The target is eL33, an archaeal protein of the large ribosomal subunit. The site considered here spans several strands and their neighboring loops, and offers hydrophobic side chains, lysines and exposed backbone to an antibody Fv.

Target sequence: MRGIVISYRRGKHTQNNYQVIVQPENVFDKKEASKLVGKKVIWKSPTGKTFVGVITAPHGNKGKVRVRFRKGVPGQMLGKLVTIQ

Starting antibody: VH: EVQLVQSGAEVKKPGSSVKVSCKASGYNFTSYYISWVRQAPGQGLEWMGEIITKSGKTYYAQKFQGRVTITADESTSTAYMELSSLRSEDTAVYYCARLNQMLNALDYWGQGTLVTVSS VL: NFMLTQPHSVSESPGKTVTISCTRSSGSITLEFVQWYQQRPGSAPTTVIYRNNERFSGVPDRFSGSIDSSSNSASLTISGLKTEDEADYYCQSEDNETDDDVFGGGTKLTVL

Structure prediction before any mutation:
Amino acid sequence: MRGIVISYRRGKHTQNNYQVIVQPENVFDKKEASKLVGKKVIWKSPTGKTFVGVITAPHGNKGKVRVRFRKGVPGQMLGKLVTIQ
Amino acid sequence: EVQLVQSGAEVKKPGSSVKVSCKASGYNFTSYYISWVRQAPGQGLEWMGEIITKSGKTYYAQKFQGRVTITADESTSTAYMELSSLRSEDTAVYYCARLNQMLNALDYWGQGTLVTVSS
Amino acid sequence: NFMLTQPHSVSESPGKTVTISCTRSSGSITLEFVQWYQQRPGSAPTTVIYRNNERFSGVPDRFSGSIDSSSNSASLTISGLKTEDEADYYCQSEDNETDDDVFGGGTKLTVL
Repeated sequence: MRGIVISYRRGKHTQNNYQVIVQPENVFDKKEASKLVGKKVIWKSPTGKTFVGVITAPHGNKGKVRVRFRKGVPGQMLGKLVTIQ
Repeated sequence: EVQLVQSGAEVKKPGSSVKVSCKASGYNFTSYYISWVRQAPGQGLEWMGEIITKSGKTYYAQKFQGRVTITADESTSTAYMELSSLRSEDTAVYYCARLNQMLNALDYWGQGTLVTVSS
Repeated sequence: NFMLTQPHSVSESPGKTVTISCTRSSGSITLEFVQWYQQRPGSAPTTVIYRNNERFSGVPDRFSGSIDSSSNSASLTISGLKTEDEADYYCQSEDNETDDDVFGGGTKLTVL
């Protein structure tokens, strides 16, 4: 399953965590998005470095999901395809 | 080729309702939202609401909540927007547009339907 | 909801470059993607830019989009202006709290 990185989410205490919002392909509402919680999200940088995150929650009502990476991800992830496993 | 073809222009009296149709072709109707956007004469674009065509779930702008009803008929690949309790300020061109979630954009638009509300 | 503020009009000569701004009134411009639409007189809008800076199919590369987080704004830049670029231009983004679509007020571009 593929998705698009839509934005970088910032909270009051995001210095230790890096969160992004992803739109999964063919996922239209919150109920569908909730079924993806716990799945891994994989992005490979242009230099071949692999970043792995986890879907933690639905985001909003239009099928988006919140993804947490253990370390800060580069800004070049914005608008790029990711793999959801 | 993706096409959204809307019903023809209408003239309505204040207090009545209008229902505009939007027939989709050239793509899988249930794979995209249909959004409704209006434009009063000489003014900008105003989002009214949208529908998940597969489930029938709708989202409405607060300004139109209670007056607008958006529906879809999967069997005919047609979306509808009904606006009730019409006033003169509802005179506008009404557009349907396809929301492509992967682009985050309204990527194809209907031709528009002029609705004139006059006494 | 926040507002997206655009200049009411801009004008420039053929061959020159114009930039149309789109400023978000509250919350960061980076929270959601910004799209740009072109509307020629008497016609429906068409997509020019999506996801901040991606050109829609068939859009010439003289159209570009950008984000400036320090001014909390998006910009549409049109280089090598042609008379056919004369149109109204709207920025748009989703409200990250309500999921409503928010349009800018529109900018009339005149090419003289």

Numbering is sequential along each chain and follows no antibody scheme. Antibody residues are marked heavy or light, and all others belong to the target. The structures and outcomes below are predicted by a model, and none has been checked by experiment. Each mutant is made from the running best, initially the starting antibody, and compared with it.

## Light D99N

The calculation is indifferent to light D99N, in CDR-L3. Like the aspartate, asparagine rests against Lys62 and hydrogen-bonds to it through its own backbone. The bond to the Asn61 backbone is lost, as is the packing of heavy Tyr59 on Asn61, while light Asn96 gains a hydrogen bond to His59. These changes may offset one another.

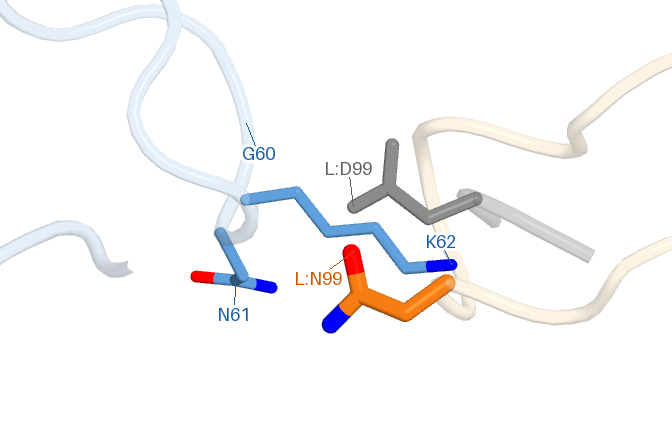
Light D99N beside Gly60, Asn61 and Lys62, with the old side chain gray, the new one orange and target residues blue. Throughout, dashed lines are the polar contacts of just the one model drawn; the discussion ignores those that don't recur across predictions.

## Light S28D

Light S28D, in CDR-L1, is neither favored nor disfavored. Neither serine nor aspartate keeps a contact with the target, so the added charge has no partner there. Elsewhere, Asn61 loses its packing with heavy Tyr59 and its backbone hydrogen bond with light Asp99, at no evident cost.

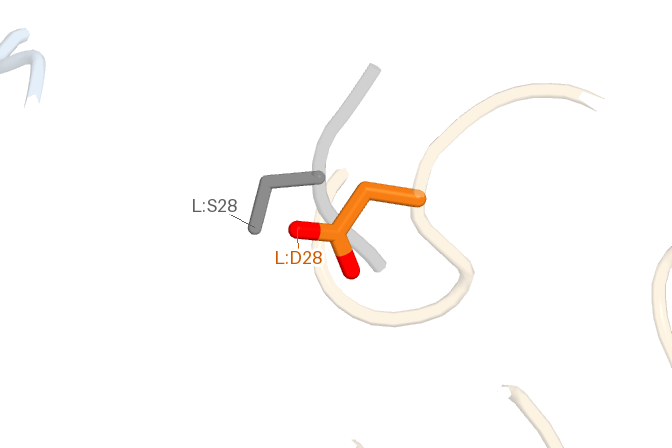
Light S28D, with no target residue near enough to show.

## Heavy S31F

With heavy S31F, in CDR-H1, the design ranks about where it did. The serine only grazes Phe28, and the much larger phenylalanine merely brushes Asn26 and Phe28. The position seems too peripheral for the ring to bury useful surface.

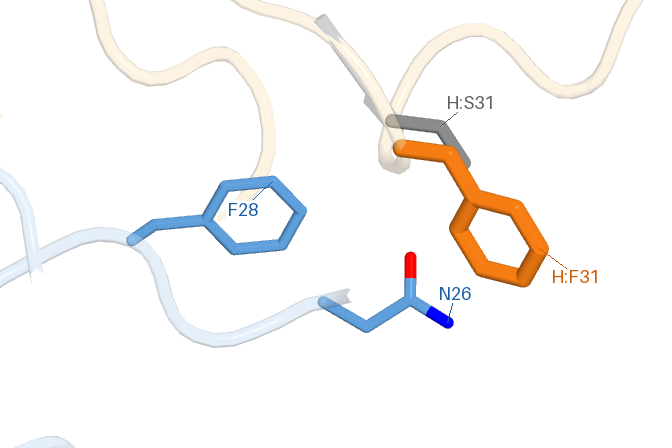
Heavy S31F near target Asn26 and Phe28.

## Heavy T58A

Heavy T58A makes no appreciable difference to the calculation. Although it adjoins heavy Tyr59, which engages Asn61, this CDR-H2 position has no lasting target contact as threonine or alanine. The hydroxyl and the branched shape appear dispensable.

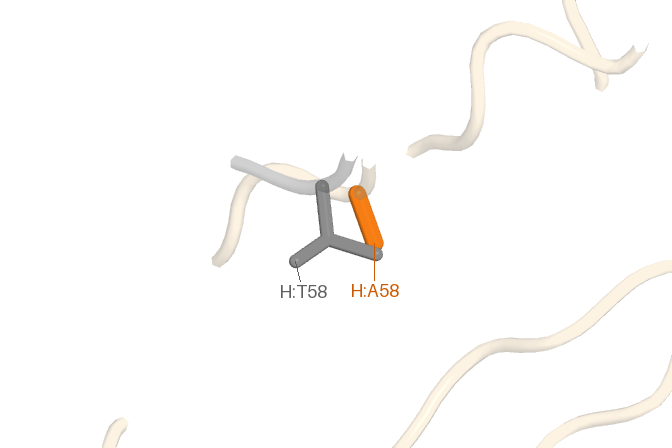
Heavy T58A, with no target residue in drawing range.

## Heavy Y33R

The heavy Y33R mutant, altered in CDR-H1, comes out level with the running best. Tyrosine hydrogen-bonds to the Phe28 backbone and lies against Phe28 and Lys62. Arginine, also long and tipped with hydrogen-bond donors, reproduces these contacts. It brings a positive charge close to Lys62, but no net penalty shows.

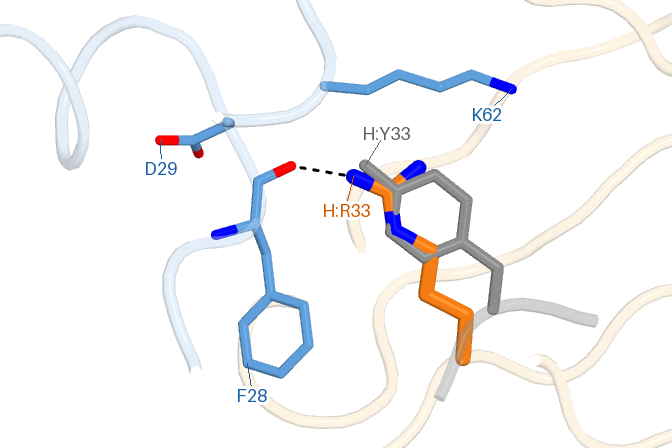
Heavy Y33R among target Phe28, Asp29 and Lys62.

## Heavy Q101F

The calculation strongly disfavors heavy Q101F, in CDR-H3. The glutamine fits against Gln23 and Phe28 and hydrogen-bonds to the Lys62 backbone. The mutant has no reliable modelled pose, so its contacts are unknown. A rigid ring without a polar group is plausibly a poor substitute for a slender amide.

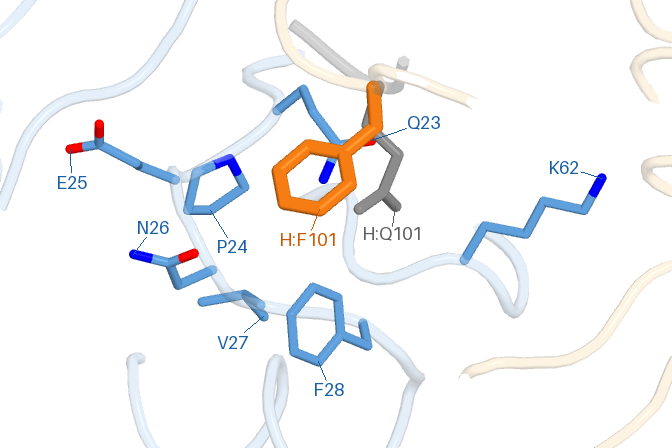
Heavy Q101F with target Gln23 through Phe28, and Lys62.

## Heavy Y33F

Heavy Y33F is strongly disfavored, although it removes only a hydroxyl. The antibody can no longer be placed with confidence. Phenylalanine keeps the ring but cannot make the side-chain hydrogen bond to the Phe28 backbone. Since arginine preserves that bond and is tolerated, a donor probably matters more here than aromaticity.

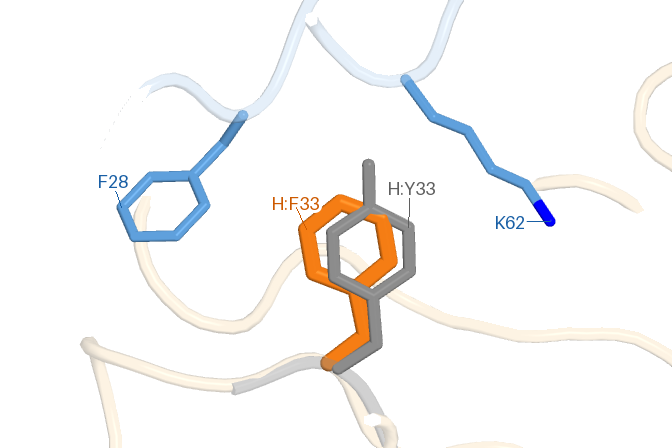
Heavy Y33F beside target Phe28 and Lys62.

## Heavy Q101V

Heavy Q101V is disfavored by a wide margin. No dependable pose emerges, which leaves the reason to inference. Valine is short, branched and nonpolar, and is unlikely to span Gln23 and Phe28 as glutamine does. Its side chain also has nothing to offer the Lys62 backbone.

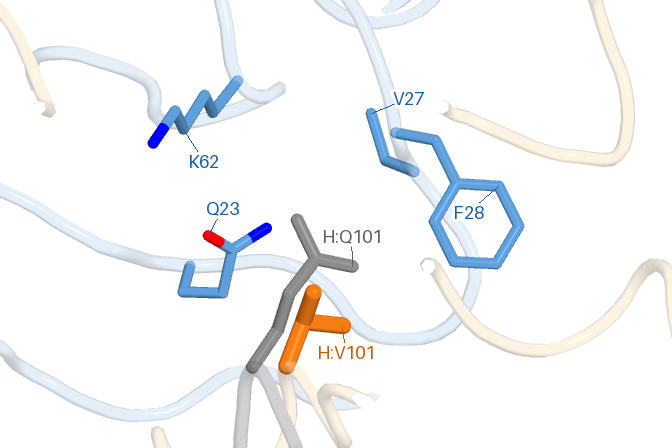
Heavy Q101V among target Gln23, Val27, Phe28 and Lys62.

## Light R51S

The calculation disfavors light R51S, in CDR-L2. The arginine lies against Ile4, a reminder that a long charged side chain can also supply packing surface. Serine is presumably too short to do so, though the mutant's pose is too uncertain to confirm this.

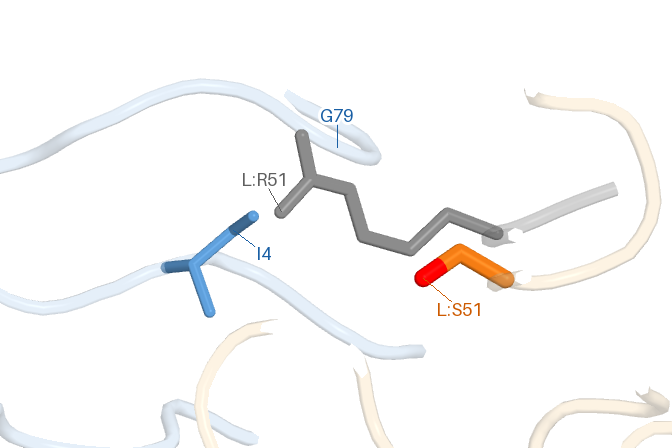
Light R51S near target Ile4 and Gly79.

## Heavy S31R

Heavy S31R leaves the ranking essentially unchanged. Where serine skims Phe28, arginine skims Asn26 and Phe28, much as phenylalanine does. Neither bulk nor positive charge appears to find a use at this edge of the interface.

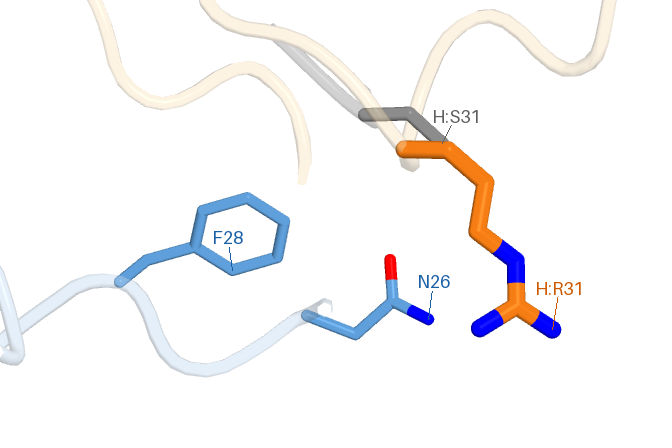
Heavy S31R beside target Asn26 and Phe28.

## Light F33K

Light F33K, in CDR-L1, is about neutral in the calculation. Phenylalanine covers the hydrophobic patch of Val5, Ile6 and Leu78, whereas lysine lies along Ile6 and Ser7.

Other contacts rearrange. Heavy Lys57 gains a salt bridge with Asp29, and light Asp99 replaces heavy Tyr59 in packing against Asn61. Light Glu32 loses its salt bridge with Lys64, and light Arg51 leaves Ile4. The even result may reflect compensation across the interface.

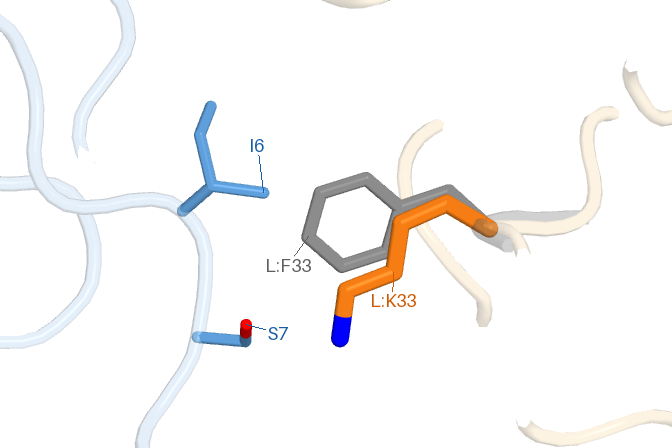
Light F33K near target Ile6 and Ser7, with the old antibody laid onto the new pose.

## Heavy Q101S

Heavy Q101S is disfavored by the calculation. The model finds no trustworthy pose. Serine can donate a hydrogen bond, but probably lacks the reach that lets glutamine meet the Lys62 backbone while touching Gln23 and Phe28. Together with the phenylalanine and valine mutants, this suggests a need for both length and polarity.

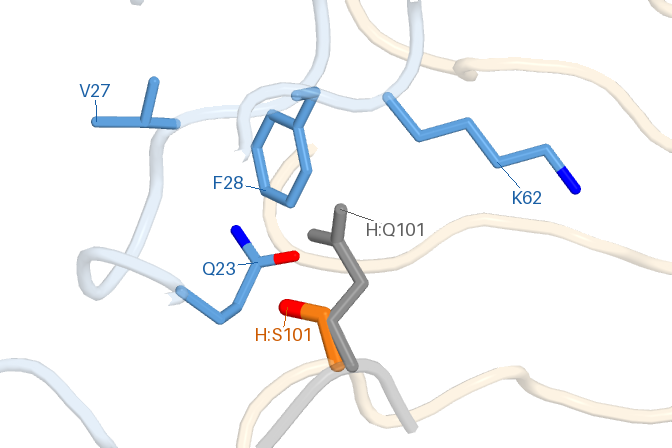
Heavy Q101S with target Gln23, Val27, Phe28 and Lys62.

## Light D99E

The calculation favors light D99E, and this mutant replaces the starting antibody as the running best. Glutamate retains the aspartate's contacts with Asn61 and Lys62, adds packing against Gly60 and forms a salt bridge with Lys64. Light Glu32 gives up its own bridge to that lysine, and heavy Tyr59 now also leans on Lys62.

The extra methylene probably carries the charge within reach of Lys64. That would also explain why neutralizing the shorter aspartate, which makes no such bridge, changes little.

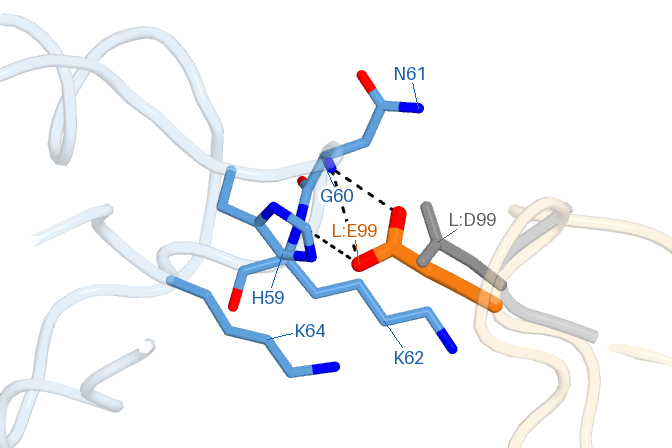
Light D99E beside target His59, Gly60, Asn61, Lys62 and Lys64.

## Light E32G

Added to light D99E, light E32G is favored and is carried forward. In this background the CDR-L1 glutamate only grazes Lys64, and glycine makes no persistent target contact. Farther away, heavy Gln101 gains a hydrogen bond to the Val27 backbone. The local contacts do not explain the gain, though removing a redundant negative charge or freeing the loop might contribute.

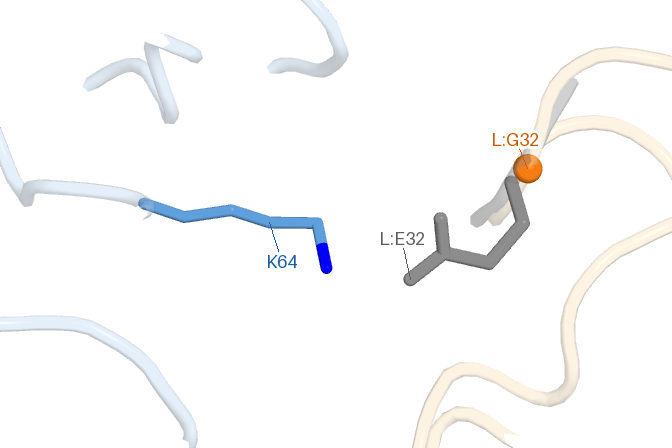
Light E32G near target Lys64.

## Light F33Y

Light F33Y is disfavored relative to the running best. Phenylalanine now sits against Ile6, Leu78 and Gly79. Tyrosine hydrogen-bonds to the backbones of Val5 and Gly79, but keeps its packing only with Ile6. The new bonds apparently do not repay the lost packing and the cost of taking a hydroxyl out of water.

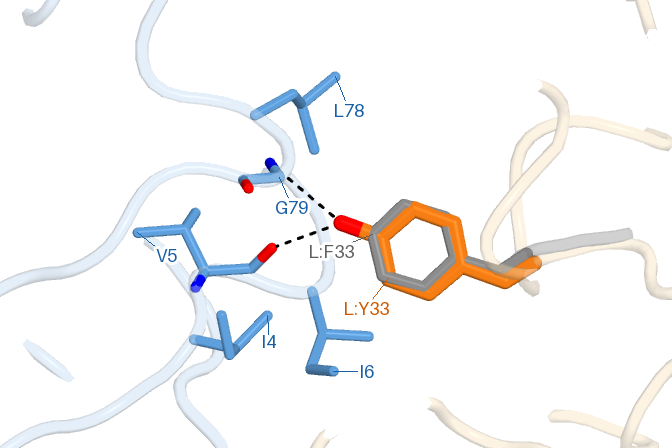
Light F33Y among target Ile4, Val5, Ile6, Leu78 and Gly79.

## Light F33L

Light F33L is strongly favored by the calculation and joins the running best. Leucine touches the same residues as phenylalanine: Ile6, Leu78 and Gly79. Around it, light Thr30 comes to rest on Leu78, and light Arg51 hydrogen-bonds to the Gly79 backbone. Heavy Gln101 trades its bond to the Lys62 backbone for one to the Asn26 backbone, and heavy Tyr33 loses its packing with Lys62. A smaller nonpolar side chain may let the neighboring loops settle closer while still covering the patch.

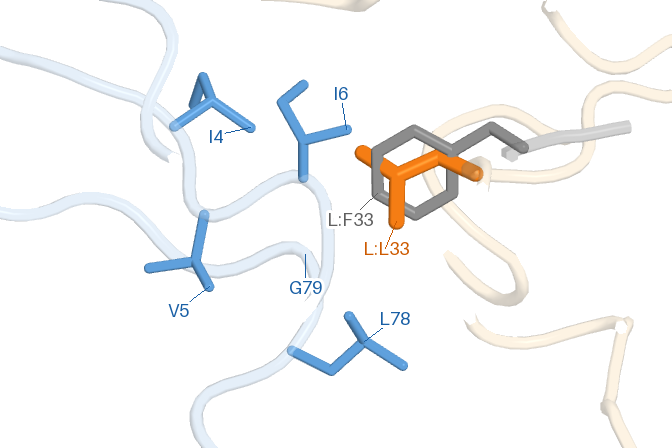
Light F33L among target Ile4, Val5, Ile6, Leu78 and Gly79.

## What the target asks of a binder

The best design of the series combines light D99E, E32G and F33L. The calculation strongly favors it over the start and places its interface with confidence.

Final antibody: VH: EVQLVQSGAEVKKPGSSVKVSCKASGYNFTSYYISWVRQAPGQGLEWMGEIITKSGKTYYAQKFQGRVTITADESTSTAYMELSSLRSEDTAVYYCARLNQMLNALDYWGQGTLVTVSS VL: NFMLTQPHSVSESPGKTVTISCTRSSGSITLGLVQWYQQRPGSAPTTVIYRNNERFSGVPDRFSGSIDSSSNSASLTISGLKTEDEADYYCQSEDNETEDDVFGGGTKLTVL

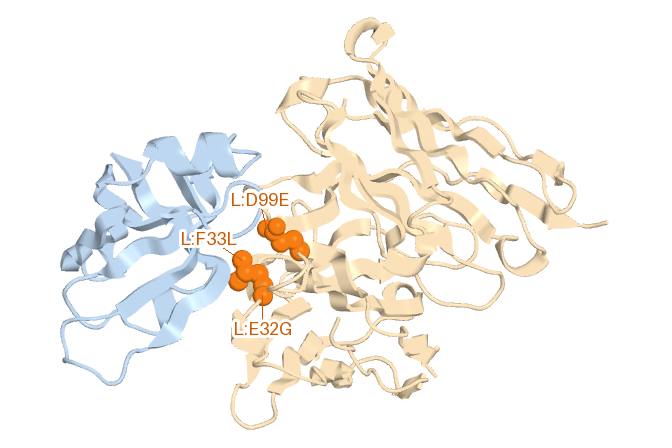
The whole final complex, with the target pale blue, the antibody pale orange and side chains that differ from the start as orange spheres.

Around target Phe28, the predictions favor long side chains that both pack and hydrogen-bond to exposed backbone: tyrosine or arginine at heavy position 33, and glutamine at heavy position 101. At the lysines, they favor carboxylates with enough reach, most clearly light Glu99, which shares Lys64 with light Glu94. Heavy Glu50 pairs with Lys62 and light Glu54 with Lys80, although no mutant tests those pairs. On the hydrophobic strand surface, they favor compact leucine at light position 33, with light Arg51 extending over Ile4 and Gly79.

The predictions argue against removing the donor at heavy position 33, putting a short or nonpolar residue at heavy position 101, trimming light Arg51 to serine, or placing tyrosine at light position 33. Once light Glu99 engages Lys64, they prefer glycine to glutamate at light position 32. The mutations tried at light position 28 and heavy positions 31 and 58, which have little or no target contact, offer no computed advantage.